# Mutational analysis of a minibinder against a Bet v I allergen

Target, a Bet v I allergen from Sordariomycetes: MDKEKTHEVVRVIDAPVSEVWAIISAFGSERLWFPGVVKSSLDGFGIGAVRTLTFDNGTVVHERLEVADPQTHTIRYLILDGVPNTTNPRGTLRPNGIEGDKTEFSWSGASDWTDPSFKPVLAGILDEMFKGCMDAVAQKLK

Starting design, a minibinder of 66 residues: MNEEDKKYIEAFVKFHKFALKTLDELIGTPKYEEDAKNYAKLVGQFFTWLAERYPKEEVVEVFKKL

Structure prediction before any mutation:
Amino acid sequence: MDKEKTHEVVRVIDAPVSEVWAIISAFGSERLWFPGVVKSSLDGFGIGAVRTLTFDNGTVVHERLEVADPQTHTIRYLILDGVPNTTNPRGTLRPNGIEGDKTEFSWSGASDWTDPSFKPVLAGILDEMFKGCMDAVAQKLK
Amino acid sequence: MNEEDKKYIEAFVKFHKFALKTLDELIGTPKYEEDAKNYAKLVGQFFTWLAERYPKEEVVEVFKKL
């Protein structure tokens, strides 16, 4: 059972997995592709580096890269700012190559919940954000 | 150089192509100079990270094959 998962979106992207991986693994450059990001930067590089994302609504988030595995094309990051009613909120991106030079792209959010009554609200926010970012990746790779 | 880092370099080179194309589309806009400068900084961080891990000659050889 996946008791920590808040939400997951899976979509097929009409592009090879190596191209999807190139975009998502470039921590610090989200300004160039991530919808709503007006500024991005990276402190450090590689595992342990912290990206800072500033969104057009004024929100600023700091995320530490925990996993960047080019073998499995897995990205996992810790949301350092936290998420209300959670402990250790994380995002995981997992593009997988499929037939026809396409990618089955999974993006999930997970955390330990101290009060799970807020979980449906967070899941709705993640659904919109993940789908919007996946659409942007698909558009960039046309 | 280990295989994981070679694959990560290959991914970054591929992203670099996207970044240059995206920045070209921003030429003449108010945000171009800041976006180009911030991307150049990230490229510098990448090469610093490589230099901490591998001899320069080894890095050059990997890039020649890409």

Two binder helices lay across a site with hydrophobic patches at target Ala22, Ile23, Ala26, Leu32 and Trp33, and at target Leu42 and Phe45. Target Arg31 and a stretch from Ala68 to Gln71 offered further contacts. All structures were computed, and whether a mutation strengthened, weakened or preserved binding was likewise calculated rather than measured.

## 1. E4W

The E4W variant's predicted affinity for the target increased. In the first helix, binder Glu4 had touched target Pro70 while lying near the like-charged Asp69. Trp4 instead rested against target Ile47, Ala68 and Pro70, probably both relieving repulsion and burying more nonpolar surface. This variant became the running best.

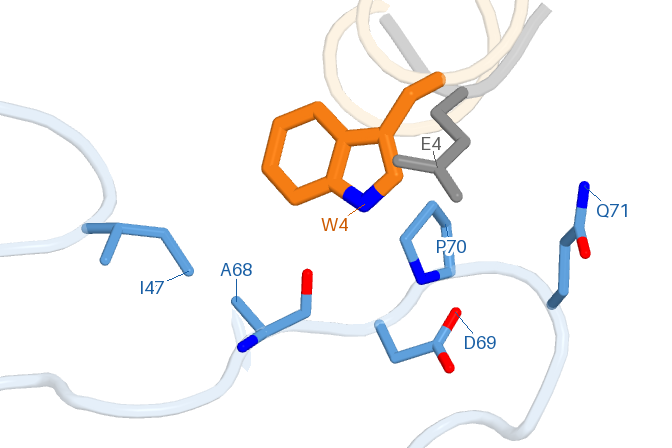
E4W beside target Ile47, Ala68, Asp69 and Pro70, with the old side chain gray, the new one orange and target residues blue. Throughout, dashed lines are the polar contacts of just the one model drawn; a bond that most other predictions lack is treated as absent in the text.

## 2. K7Q+K21R

Compared with the running best, K7Q+K21R was predicted to bind more tightly. Binder Gln7 kept the contact with target Pro70, while Arg21 gave up the lysine's marginal approach to target Lys140 and Lys142. Elsewhere, binder Phe15, Tyr39 and Leu42 gained contacts with target Trp33, Leu32 and Ser29, respectively. This packing may explain the gain, although neither mutation could be credited alone. Both were carried forward.

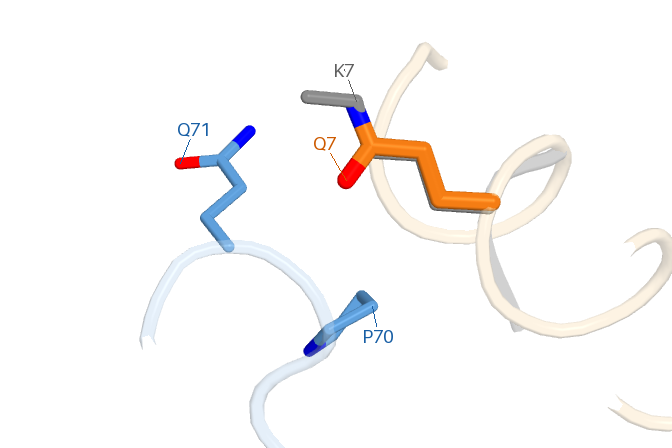
K7Q beside target Pro70 and Gln71.

## 3. Y8R+F12L

The Y8R+F12L form gripped the target less tightly in the model. Binder Tyr8 had hydrogen-bonded to the backbone of target Ser25 and lain against Phe45, whereas Arg8 met target Pro70. Binder Leu12 still reached target Phe45 but no longer Ala26. Removing two rings probably left this hydrophobic surface less well covered, and the pair was discarded.

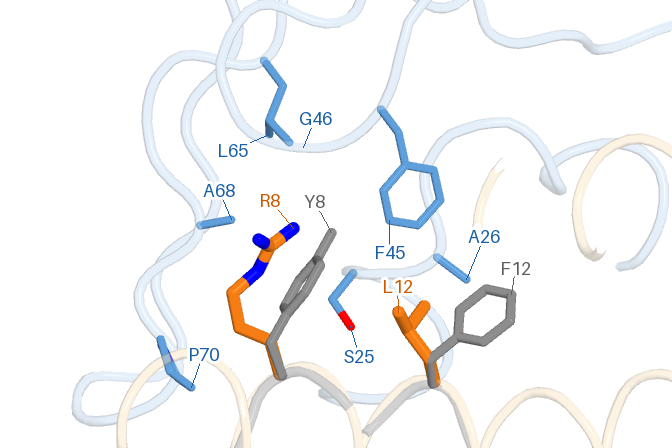
Y8R+F12L with target Ser25, Ala26, Phe45 and Pro70.

## 4. E34D+L42G

Judged against the running best, the predicted hold of E34D+L42G was far looser. In the second helix, binder position 34 made no lasting contact in either form. Binder Leu42, however, had nestled against target Ser29, Leu42 and Phe45, and glycine kept none of these contacts. The resulting gap and glycine's poor helix propensity were the likelier causes.

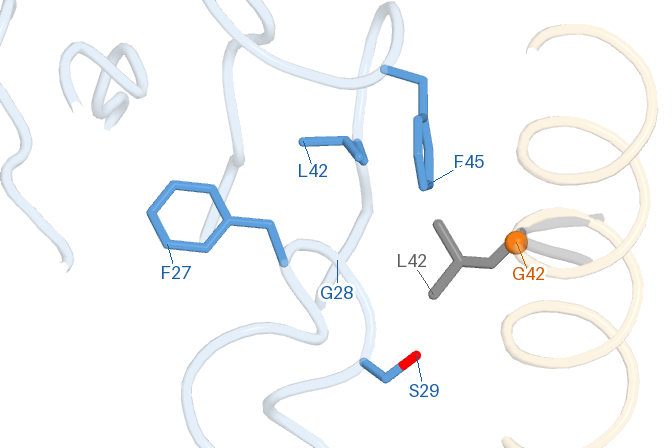
L42G with target Ser29, Leu42 and Phe45.

## 5. Q7T+A19G

The computed affinity of Q7T+A19G fell sharply. Binder Gln7 had contacted target Pro70, and Ala19 had grazed target Leu32. The variant could not be placed reliably on the target, so no new contacts could be read. Both mutations lower helix propensity and may have destabilized the first helix.

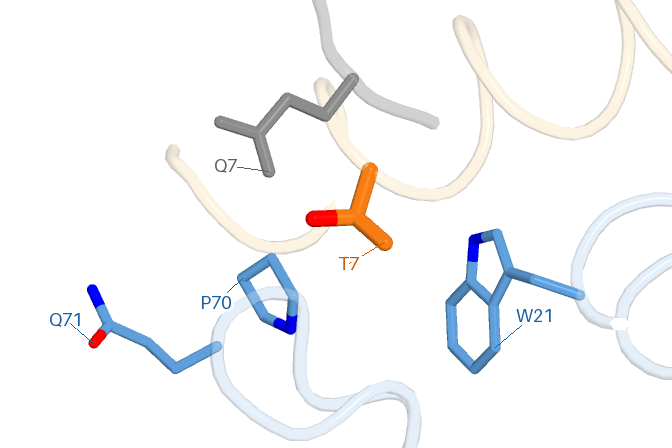
Q7T with target Trp21, Pro70 and Gln71.

## 6. K14R+F46Y

K14R+F46Y and the running best were predicted to bind about equally. Binder Arg14 met target Ser18, Glu19 and Ala22 as lysine had, and Tyr46 stayed against target Phe45. These conservative exchanges preserved charge and aromatic character, which may explain their tolerance even though binder Phe12 and Leu42 lost contact with target Phe45. Neither was retained.

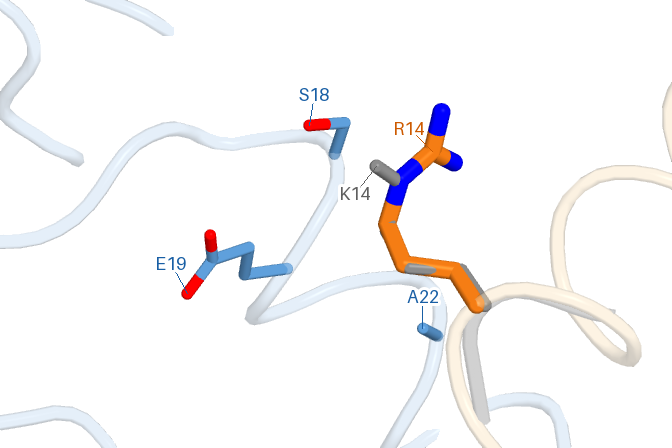
K14R beside target Ser18, Glu19 and Ala22.

## 7. A11N+W49L

The A11N+W49L form was expected to grip the target far less tightly. Binder Ala11 had sat just within reach of target Trp21, Ala22 and Ser25, and Trp49 had leaned on target Phe45. No dependable bound arrangement emerged. Crowding at position 11, loss of the large ring at 49, or both could have been responsible.

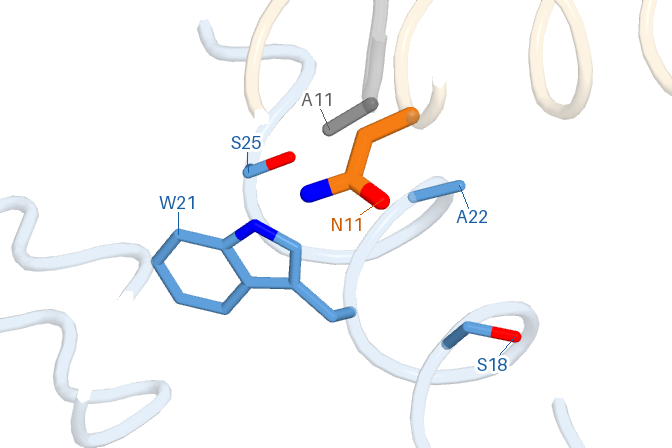
A11N with target Trp21, Ala22 and Ser25.

## 8. K14Q+I27K

Against the running best, the modelled hold of K14Q+I27K was firmer. Binder Gln14 retained contact with target Ser18 and Ala22 but not Glu19, and loop position 27 had no steady target partner before or after. Binder Trp4 and Tyr8 picked up packing against target Ile47 and Gly46, respectively. Contacts at the mutated positions did not explain the gain. Both mutations were carried forward.

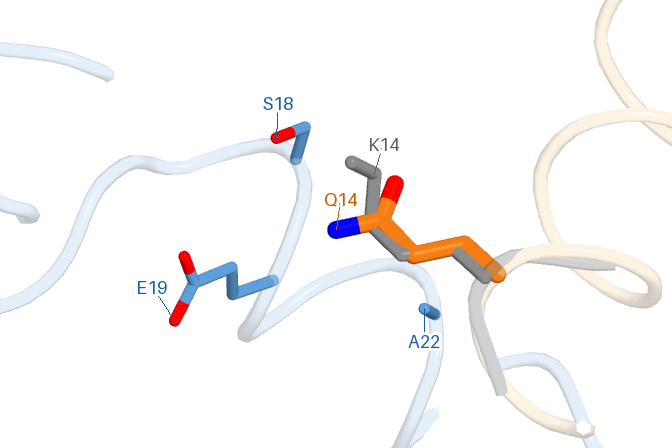
K14Q beside target Ser18, Glu19 and Ala22.

## 9. W4N+L26Q

The predicted affinity of W4N+L26Q decreased. Binder Asn4 touched target Pro70 and hydrogen-bonded to Gln71, but lacked tryptophan's reach to Ile47 and Ala68. Binder position 26 made no persistent target contact in either form. Lost nonpolar packing was a plausible cause, although an effect of L26Q on the binder's fold could not be excluded.

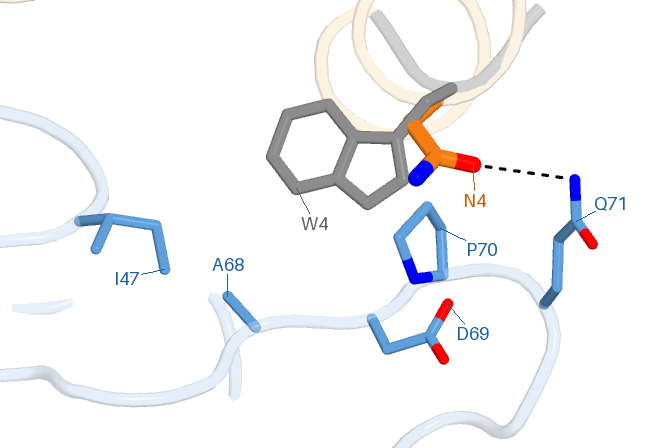
W4N with target Ile47, Ala68, Pro70 and Gln71.

## 10. F15H+T22F

F15H+T22F was computed to bind about as well as the running best. Binder His15 kept contact with target Ala22, Ala26 and Ser29 and added a hydrogen bond to Ser29, but lost Ile23 and Trp33. Binder Phe22 reached target Ile23 and Lys140 as well as Leu32, threonine's partner. The larger residue may have offset the packing lost at position 15. The pair was not adopted.

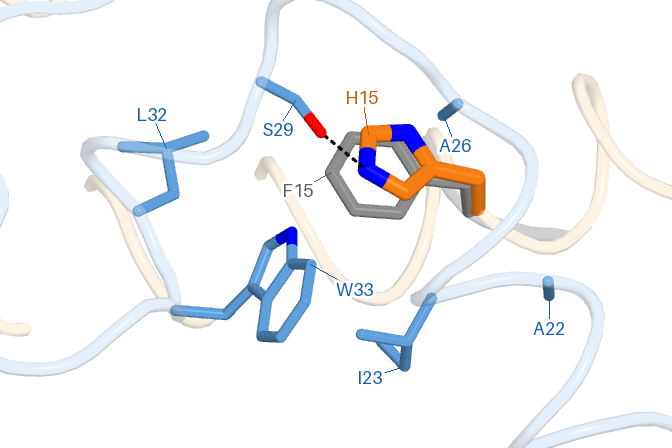
F15H among target Ala22, Ile23, Ala26, Ser29 and Trp33.

## 11. F12Y

The F12Y form was predicted to grip the target less tightly. Binder Tyr12 met target Ala26 and Phe45 just as phenylalanine had, but binder Phe15 lost target Trp33 and binder Tyr39 lost target Leu32. The added hydroxyl was the only chemical difference. It may have been awkward to bury, shifting the neighbouring packing.

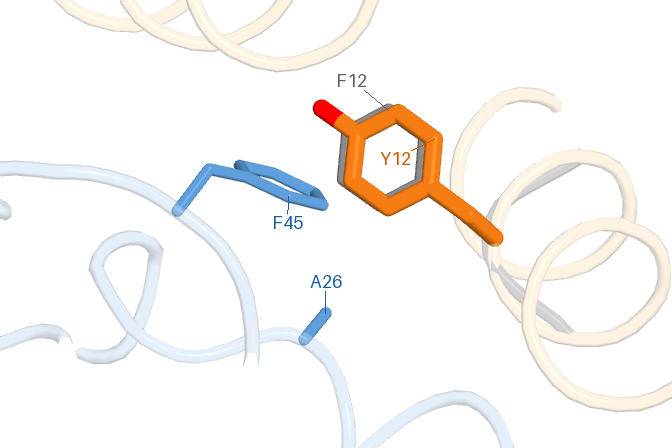
F12Y beside target Ala26 and Phe45.

## 12. W4N+Q7E

Judged against the running best, the predicted hold of W4N+Q7E was about the same. Binder Asn4 again exchanged contacts with target Ile47 and Ala68 for a hydrogen bond to Gln71. Binder Glu7 stayed on target Pro70 and also bonded to Gln71. That additional bond may have compensated for the missing tryptophan, or the earlier decline may have owed more to L26Q. The running best was unchanged.

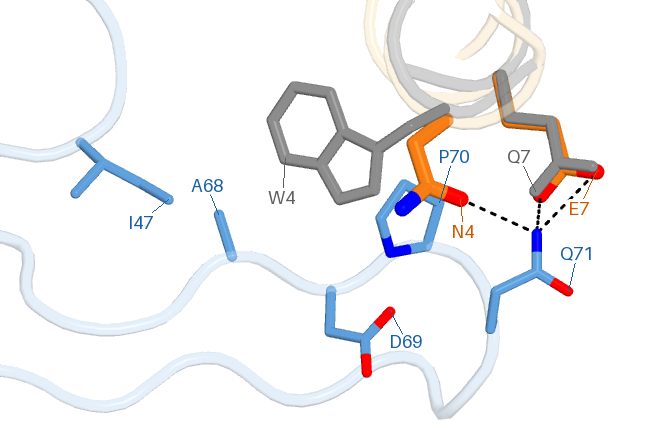
W4N+Q7E with target Ile47, Ala68, Pro70 and Gln71.

## 13. A11D+F46V

The modelled affinity of A11D+F46V dropped greatly. Where alanine had only brushed the surface, binder Asp11 pressed against target Trp21 and hydrogen-bonded to it, while binder Trp4 lost target Ile47 and Pro70. Binder Val46 still touched target Phe45. A carboxylate in a confined space may have displaced the first helix, although the smaller, β-branched valine could also have contributed.

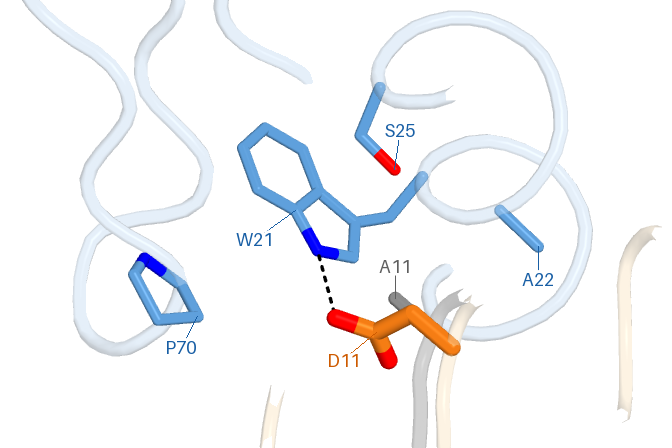
A11D with target Trp21, Ala22, Ser25 and Pro70.

## 14. Y39Q

Y39Q was predicted to bind far more weakly than the running best. Binder Tyr39 had lain against target Leu32, whereas Gln39 hydrogen-bonded to target Ser29. Binder Phe12, Phe15 and Leu23 also lost target Ala26, Trp33 and Leu32, respectively. This single mutation suggested that the ring supported a wider hydrophobic cluster, which a hydrogen bond could not replace.

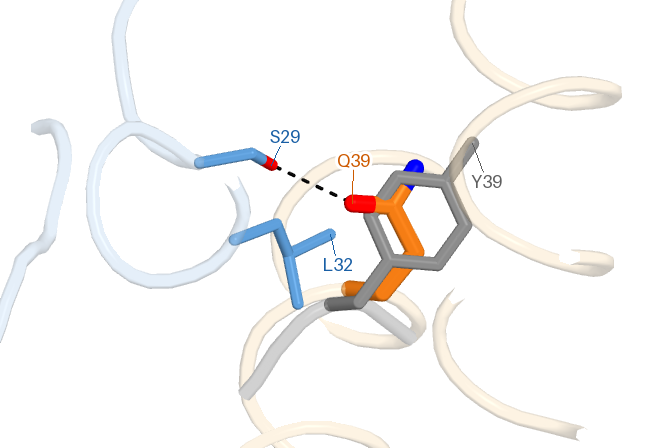
Y39Q beside target Ser29 and Leu32.

## 15. A11T+D35A

The A11T+D35A form gripped the target far less tightly in the model. Binder Thr11 made fuller contact than alanine with target Trp21 and Ala22, hydrogen-bonding to the former. Binder Ala35 still touched target Arg31 but could not form the aspartate's salt bridge, and binder Trp4, Phe12 and Phe15 each lost packing. Crowding and the missing charge pair were both plausible causes.

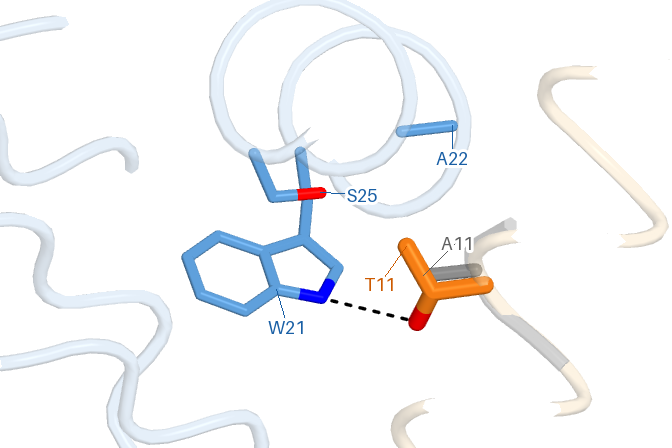
A11T with target Trp21, Ala22 and Ser25.

## 16. D24E

Relative to the running best, the computed hold of D24E was neither appreciably firmer nor looser. Neither aspartate nor glutamate at binder position 24 engaged the target steadily, and the charge was conserved, consistent with a neutral result. The mutation was not kept.

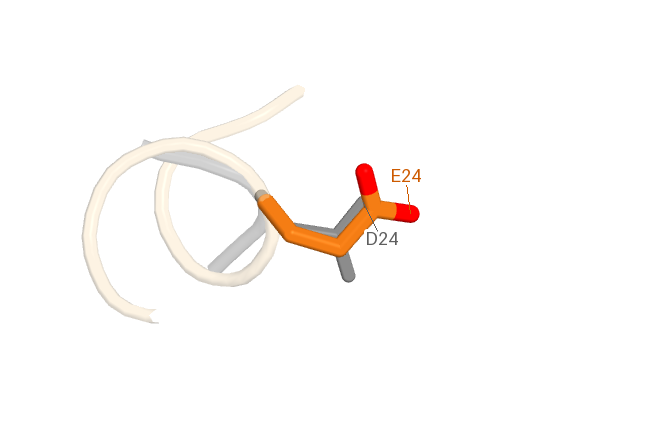
D24E, with no target residue near enough to be drawn.

## 17. F15Y+L23D

The predicted affinity of F15Y+L23D decreased steeply. Binder Phe15 had sat among target Ala22, Ile23, Ala26, Ser29 and Trp33, and binder Leu23 against target Leu32. The variant's position on the target was too uncertain to assign contacts. Both mutations brought polar groups into largely nonpolar surroundings, and either could have disrupted them.

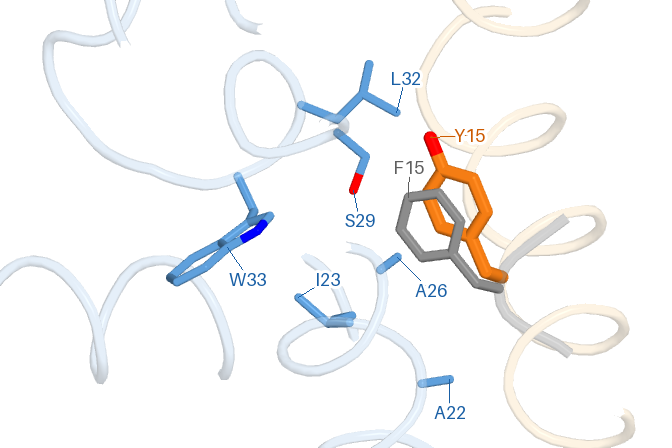
F15Y among target Ala22, Ile23, Ala26, Ser29 and Trp33.

## 18. F15W+Q45E

F15W+Q45E was expected to bind far more weakly than the running best. Binder Trp15 hydrogen-bonded to target Ser29 but lost Ile23 and Trp33. Binder Glu45 forfeited glutamine's hydrogen bonds to the backbone of target Leu42 and Gly44. Histidine had made similar contacts at position 15 without a net penalty, so tryptophan's bulk, the lost backbone bonds or the absence of a compensating binder Phe22 may have made the difference.

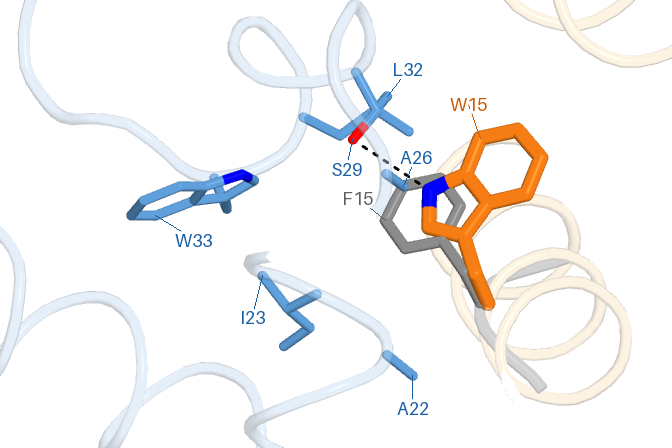
F15W among target Ala22, Ile23, Ala26, Ser29 and Trp33.

## The final design and the preferences of the site

The best design overall was variant 8, which carried E4W+K7Q+K14Q+K21R+I27K. Its interface was modelled with confidence, and it was predicted to bind far better than the starting design.

Final sequence: MNEWDKQYIEAFVQFHKFALRTLDELKGTPKYEEDAKNYAKLVGQFFTWLAERYPKEEVVEVFKKL

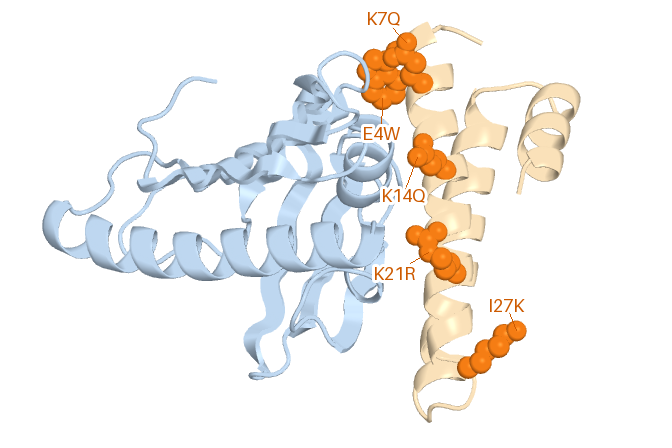
The final complex, with the target pale blue, the binder pale orange and side chains that differ from the start as orange spheres.

The predictions favored a binder that covered both hydrophobic patches with aromatic and aliphatic side chains. Binder Tyr8, Phe12, Leu42, Phe46 and Trp49 gathered around target Phe45, while binder Phe15, Phe18, Thr22, Leu23 and Tyr39 covered the patch containing target Ile23, Leu32 and Trp33. Single mutations gave the clearest preferences: tyrosine over glutamine at binder position 39, phenylalanine over tyrosine at 12, and tryptophan over glutamate at 4, although Asn4 with Glu7 served about as well as Trp4 with Gln7.

Paired mutations supported further preferences less directly. These were a small alanine at binder position 11, an acid at 35 opposite target Arg31, an amide at 45 to bond with the target backbone, and glutamine rather than lysine at 7 and 14. The predictions disfavored variants that enlarged position 11, introduced glycine into the helices, or replaced hydrophobic contact residues with charged ones. A new hydrogen bond gained at the expense of nonpolar packing at best left predicted binding about the same.